The Roadblock/LAMTOR2 domain-containing protein from a Planctomycetota bacterium poses a problem of mixed chemistry. Its site sets exposed leucine, isoleucine and proline beside acidic side chains, so a binder must cover a greasy surface without stranding the neighboring charges.

Target sequence: MDEILVQLNRVRGVGGSLLCSADGLPIATALREGADESRLAAAVASLVESASRMASMLQLGSVASTAATSDTGSILLLAAGNAYLVIVADPAANLALLQLEAKPFVERIAQRLSL

Starting minibinder: SSLEEKVNNLLEMNELAVRFLVERFKEGKVPNYKAVAERVKVFIENNTKRLEKLKAEAEKKGEGGKFQERFDKIEEYLKQLEELKKLLEEKAAQ

Predicted starting complex, target first:
């Protein structure tokens, strides 16, 4: 599983990646050295919870993606089966292009998880 | 999605959680014992609630026996996660 994330990290604008449950438990990791994996995972759990609550309140379906964007970088979350692919994106990254480029990786992860 | 799909997803997620955590623990790759133990605690709490909800839904549909083996396996994984959490907490105290 980690090898898929390592390959994803080669996409321009990706500074690291993590695969975790909706509860923020990591199940695969390819973060840069020095990254605080546990803090990222906890923050992701909070973001997933908030996005899911919003989708439920507005009678939207399941959350396919969400993002937090700032001047110093972005976090892109993509649903991959019953888990979430977390992409740490560089400040200049084009998130729409990143989501398009990440699609094959999401599909490979989802297939591996459905076993 | 169907009840069977929900049960299978819960089973797979718990299996993956156990496998990944055991592998990292054995390899000495747990980045922060205290923080990871806290994430495991939250996972157990949430997935115990999800399991009880699925059991109730299965019973309401008369399908409790159909999923009993899978429910038992999820409970076994959750028990293993509780023991792993305790080991992580012990390591954090060292």
């Amino acid at each position: 599983m980690d090898e898929i994330l390592v390959q994803l990290n080669r996409v321009r604008g990706v500074g690291g990646s993590l695969l975790c449950s909706a509860d923020g438990l990591p199940i695969a990791t390819a973060l840069r050295e020095g990254a605080d994996e546990s803090r990222l995972a906890a923050a992701v759990a909070s973001l997933v919870e908030s996005a899911s609550r919003m989708a439920s309140m507005l009678q939207l379906g399941s959350v396919a993606s969400t993002a937090a964007t700032s001047d110093t970088g972005s976090i892109l979350l993509l649903a991959a089966g019953n888990a979430y692919l977390v992409i740490v994106a560089d400040p200049a990254a084009n998130l729409a292009l990143l989501q398009l480029e990440a699609k094959p990786f999401v599909e490979r992860i989802a297939q591996r998880l459905s076993l | 999605s169907s009840l069977e799909e929900k049960v299978n997803n819960l089973l797979e997620m718990n299996e993956l959680a156990v496998r990944f955590l055991v592998e990292r623990f054995k390899e000495g790759k747990v980045p922060n014992y205290k923080a990871v133990a806290e994430r495991v605690k939250v996972f157990i709490e949430n997935n115990t609630k999800r399991l009880e909800k699925l059991k109730a839904e299965a019973e309401k549909k008369g399908e409790g026996g159909k999923f009993q083996e899978r429910f038992d396996k999820i409970e076994e994984y959750l028990k293993q996660l509780e023991e792993l959490k305790k080991l992580l907490e012990e390591k954090a105290a060292q």

Every structure and outcome here is computed, and none rests on a binding measurement.

The binder's first helix initially lies against target P26, I27, A28, N82 and L113, with binder R24 forming a salt bridge to target E37. Its second helix surrounds target D23 with R39, N46, N47 and R50. Mutations always refer to the binder, and each candidate is compared with the parent sequence, the best design so far.

## Candidate 1

A17G, A35E, V36K and R39H together sharply reduce predicted affinity. No reliable pose emerges. In the parent, R39 hydrogen-bonds to the backbone of target D23, while the other mutated residues only graze the target. Histidine may fall short of that backbone, and glycine may loosen the first helix.

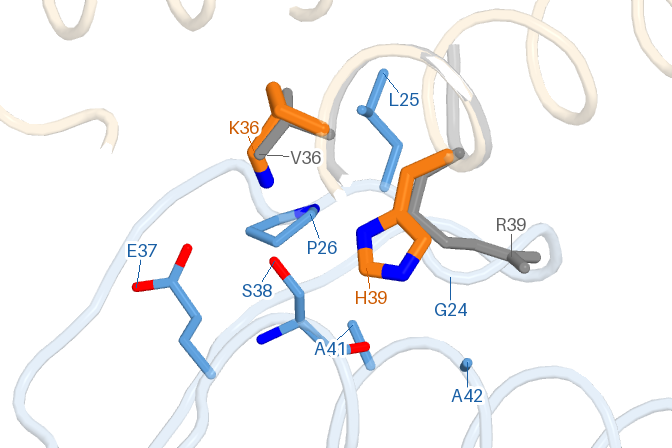
R39H and V36K on the parent's pose near target G24, L25, S38 and A42, with old side chains gray, new ones orange and target residues blue. In every panel, a dashed line is a polar contact in that particular model; a bond that most other predictions lack is treated as absent in the text.

## Candidate 2

With N32D and F43H, predicted affinity rises. Loop position 32 gives up a marginal contact with target S38, and H43 only brushes target S21, D23 and L25, where phenylalanine packed. Elsewhere, binder R19 gains a hydrogen bond to the target L113 backbone and binder K29 pairs with target D2. Histidine may suit this partly polar pocket, though the local contacts do not explain the gain. Both mutations enter the parent sequence.

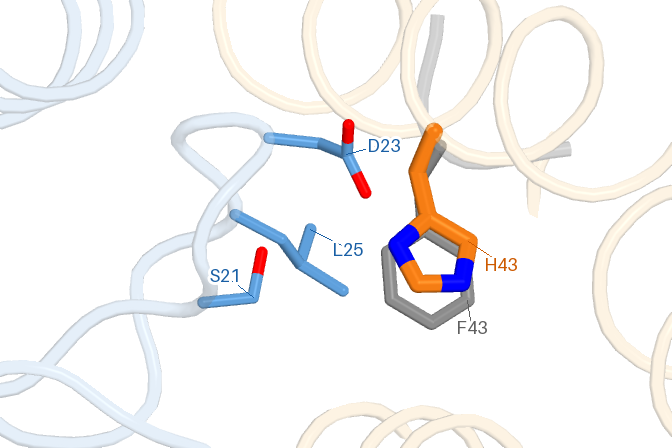
F43H beside target S21, D23 and L25.

## Candidate 3

The E12V, L21Q candidate comes out ahead in the prediction. In a shifted pose, position 12 trades a hydrogen bond to target N82 for packing on target L113 and L115. Q21 packs on target L25 and hydrogen-bonds to the target P26 backbone, where leucine had no lasting contact. Binder M13 and L16 settle onto target I27, while the R19 bond disappears. Either mutation could be responsible, and both are kept.

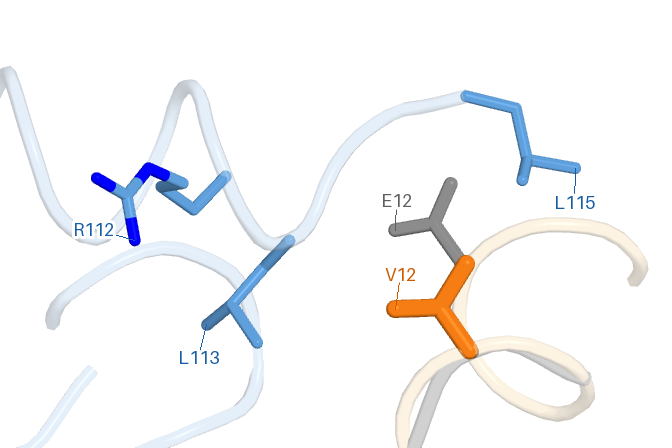
E12V near target L113 and L115, with the old binder laid onto the new pose.

## Candidate 4

Predicted binding is far weaker with M13Q, L16V, D32Y and R39E. The complex cannot be modelled confidently. The mutations at 13 and 16 plausibly thin the hydrophobic cover over target I27, while R39E puts an acid where arginine bonded to the backbone of acidic target D23.

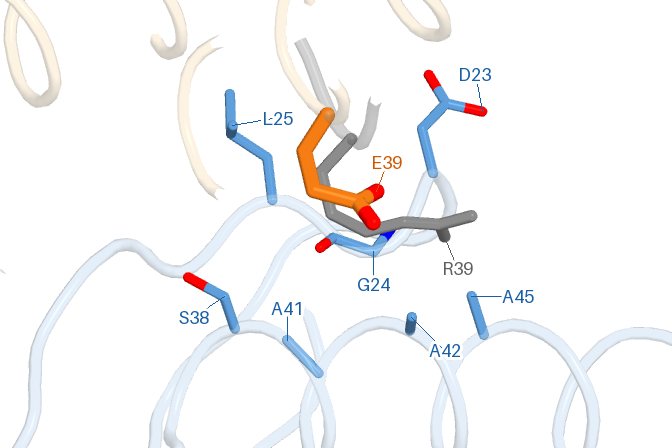
R39E near target D23, G24, L25 and A42.

## Candidate 5

F20W, H43W, N46M and R50K make a much poorer predicted binder. Its placement is uncertain. Tryptophan may be too bulky where F20 lay along target P26 to T29 or where H43 met target L25, and methionine cannot reproduce N46's hydrogen bond to target D23.

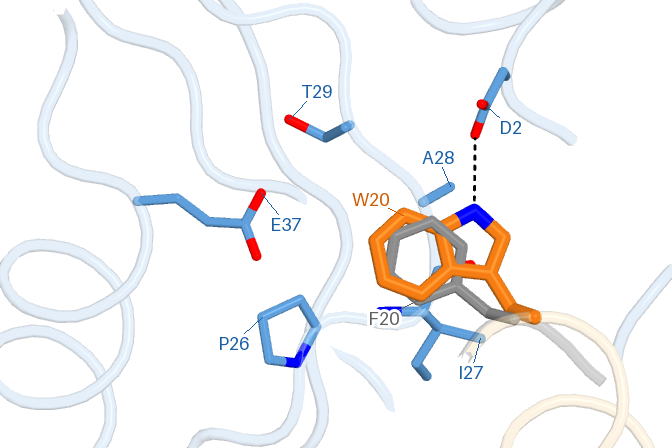
F20W beside target P26, I27, A28 and T29.

## Candidate 6

The pair F20Y and A35L is expected to reduce affinity. Y20 keeps phenylalanine's packing and adds a hydrogen bond to target E37, and L35 sits more firmly on target S38. Binder L16 loses target L113, although binder M13 picks it up. These contacts do not explain the decline; an added hydrogen bond need not improve a design.

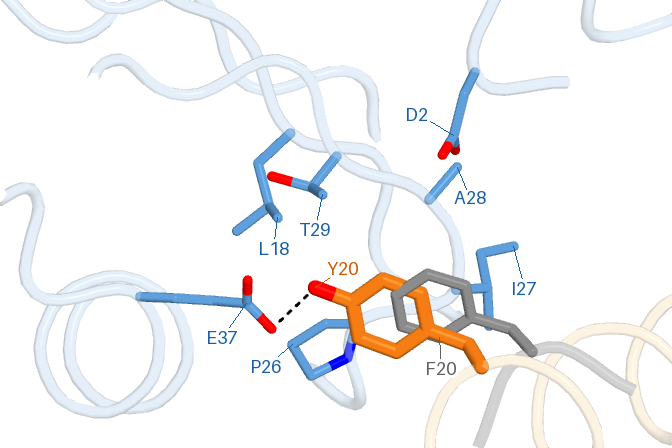
F20Y near target P26, I27, A28 and E37.

## Candidate 7

Combining N9F, V12I, Q21R and A35L leaves the design far behind in the prediction. No trustworthy pose is found. Larger side chains replace N9 against target N82 and V12 against target L113 and L115, which could cause crowding. Arginine may also fail to preserve Q21's backbone hydrogen bond.

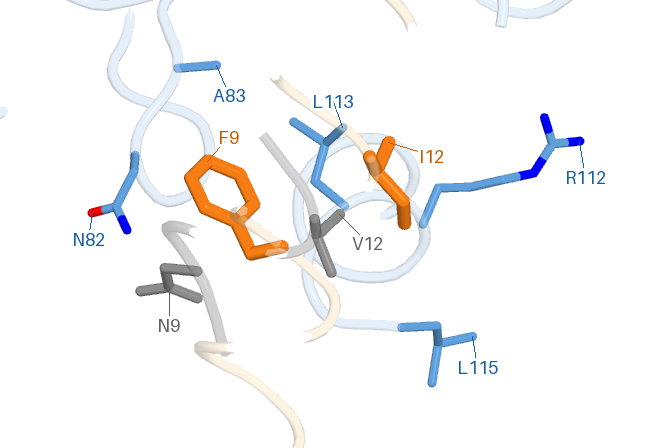
N9F and V12I near target N82, L113 and L115.

## Candidate 8

Predicted affinity falls steeply with V12I and Q21F. Again the pose is unresolved. Phenylalanine cannot donate Q21's hydrogen bond to target P26, a likely cost. However, V12I also appears in the previous candidate, so its extra bulk cannot be cleared of blame.

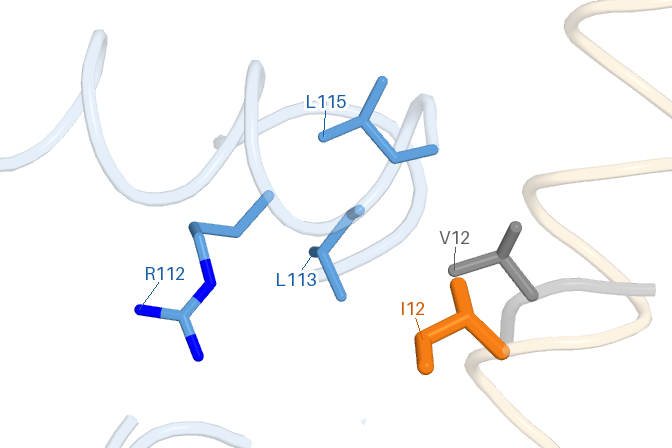
V12I beside target R112, L113 and L115.

## Candidate 9

F20M, R39K, N46F and N47D are expected to reduce affinity greatly. M20 retains the packing along target P26 to T29, but K39, F46 and D47 all lose their predecessors' hydrogen bonds to target D23, and D47 brings a like charge close to it. Binder H43 gains a bond to that aspartate, apparently too little compensation.

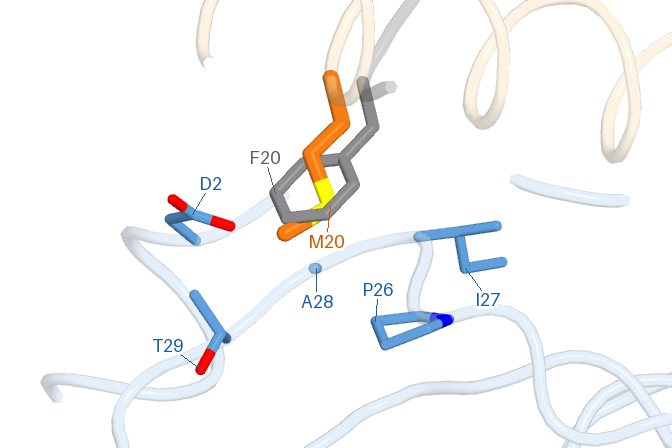
F20M against target P26, I27, A28 and T29.

## Candidate 10

With L10Q, A17F, N46H and N47H, predicted binding is much weaker. There is no dependable pose to inspect. The histidines may not match the asparagines' hydrogen-bond geometry at target D23, and phenylalanine may not fit where A17 skimmed target L25 and I27.

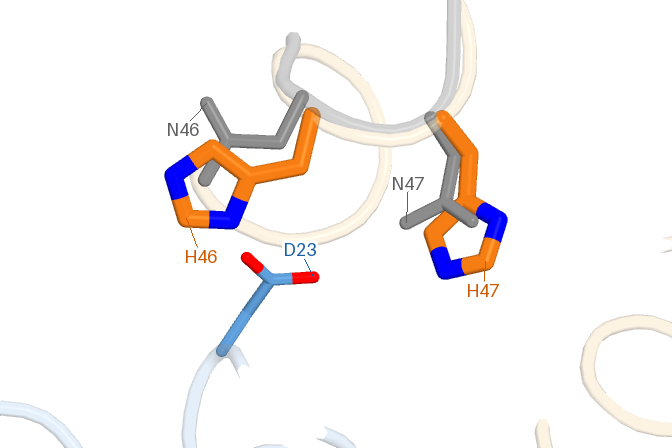
N46H and N47H on the parent's pose, beside target D23.

## Candidate 11

N8I with N46Q comes out behind in the prediction. I8 loses asparagine's packing on target L115 and only grazes target S114. Q46 still touches target D23 but no longer hydrogen-bonds to it, suggesting that the longer side chain misplaces the amide. Binder L16 also leaves target I27.

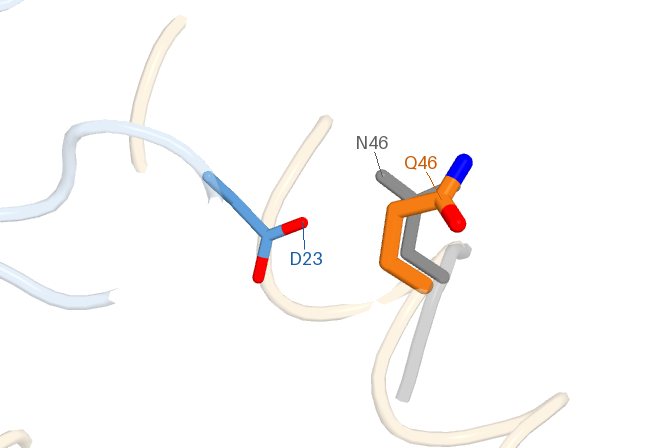
N46Q beside target D23.

## Candidate 12

R24N and R50T cause a large fall in predicted affinity. The arginines formed salt bridges with target E37 and D23 respectively, and neither short, neutral replacement holds a contact. Lost charge pairing is the likely cause, though the positions' shares cannot be separated.

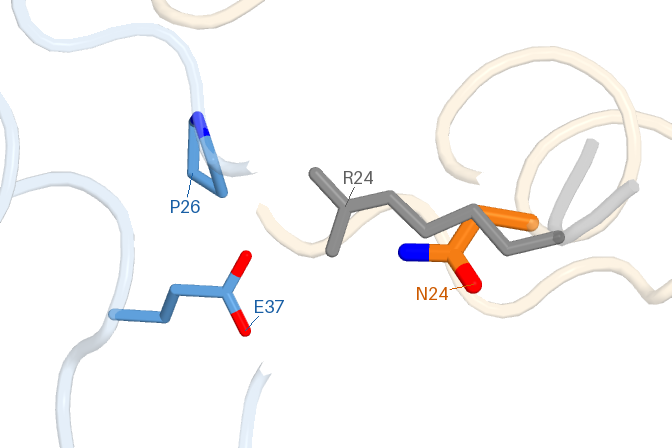
R24N near target P26 and E37.

## Candidate 13

V12E, V42A, N46T and R50K yield a better predicted binder. Restored E12 packs on target L113 but lacks valine's contact with target L115. Binder A42 packs on target D23, which valine only grazed, and T46 keeps the hydrogen bond to it, although K50 gives up the salt bridge and binder N47 loses its bond. Binder H43 now hydrogen-bonds to target S21, and binder R39 reaches target A41. Smaller side chains may let the second helix seat better. The whole set passes into the parent sequence.

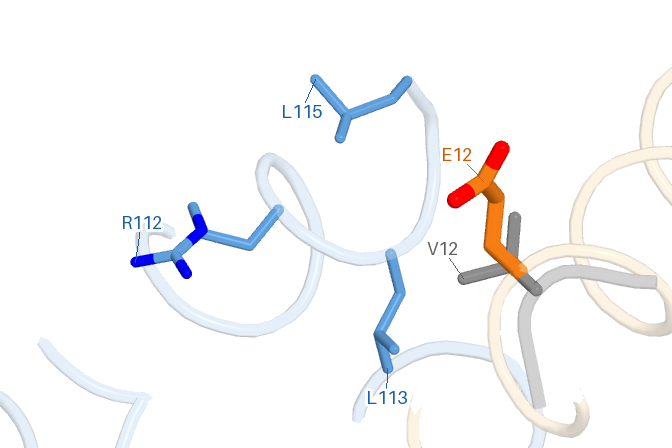
V12E beside target R112, L113 and L115.

## Candidate 14

The set E12D, L16F, A17Y and R24K lands far behind in the prediction. Its binding mode is undetermined. Aromatic rings at 16 and 17 could crowd target I27, while shorter side chains at 12 and 24 may miss target L113 and E37.

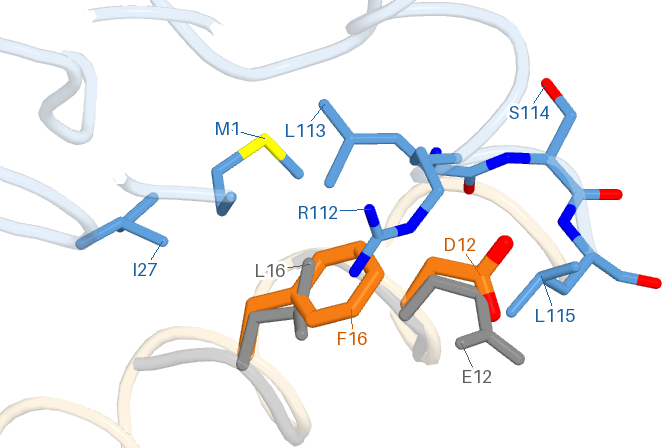
L16F and E12D on the parent's pose, near target I27, L113 and L115.

## Candidate 15

L10A with R24K lowers predicted affinity substantially. L10 had only a glancing contact with target N82, and alanine has none. K24 abandons the salt bridge to target E37 and merely brushes target D2, while binder H43 loses its packing on target S21. Arginine's reach and geometry seem to matter beyond its charge, though L10A could also disturb the binder's fold.

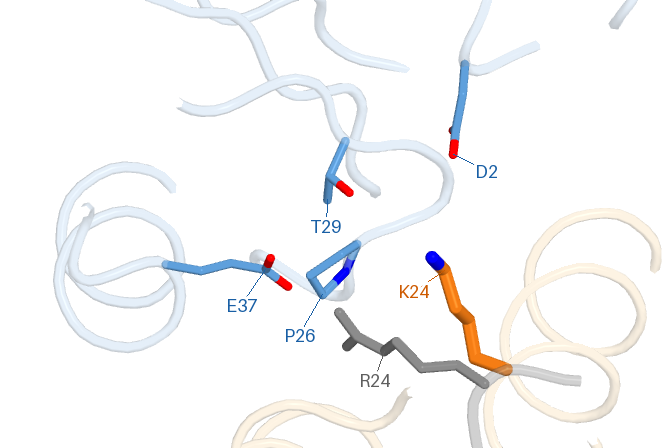
R24K near target D2, P26 and E37.

## Candidate 16

E12L, P31H, R39E and N47T give far weaker predicted binding. No convincing pose results. In the parent, E12 packs on target L113, and P31 and N47 are peripheral. R39E is the main suspect, since glutamate cannot donate arginine's hydrogen bond to the target D23 backbone.

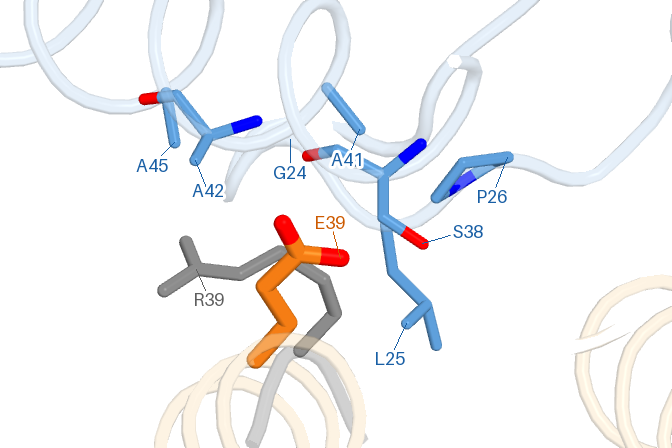
R39E near target G24, L25, A41 and A42.

## What the predictions favor

Candidate 13 is the best design overall, with a confidently modelled interface and far stronger predicted binding than the start. It carries L21Q, N32D, V42A, F43H, N46T and R50K.

Final sequence: SSLEEKVNNLLEMNELAVRFQVERFKEGKVPDYKAVAERVKAHIETNTKKLEKLKAEAEKKGEGGKFQERFDKIEEYLKQLEELKKLLEEKAAQ

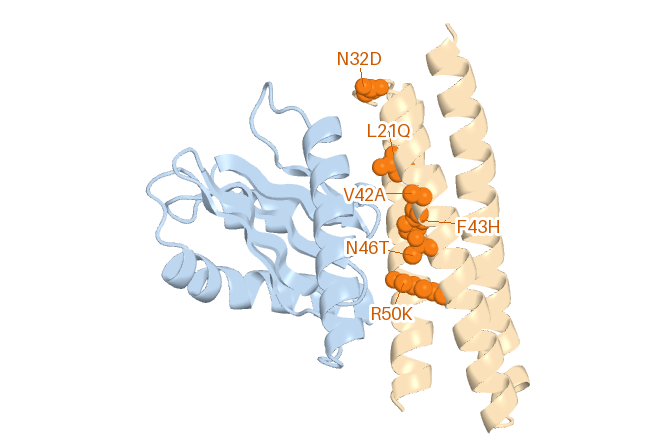
The final complex, with the target pale blue, the binder pale orange and side chains that differ from the start as orange spheres.

No mutation is tested alone, so these preferences are inferences. On the binder's first helix, the predictions favor hydrophobic M13, L16 and F20 over target I27 and its neighbors, glutamine at 21 to bond with the target P26 backbone, and arginine at 24 for target E37. Position 12 accommodates valine or glutamate against target L113.

On the second helix, they favor arginine at 39 for the target D23 backbone, a small residue at 42, histidine at 43 for target S21 and L25, and a short hydrogen-bond donor at 46, threonine or asparagine, for target D23. The salt bridge from binder position 50 appears dispensable in that setting.

They disfavor acids at binder 39 or 47, longer side chains at 46, added bulk at 17 or 20, and replacement of either R24 or R39, even by lysine.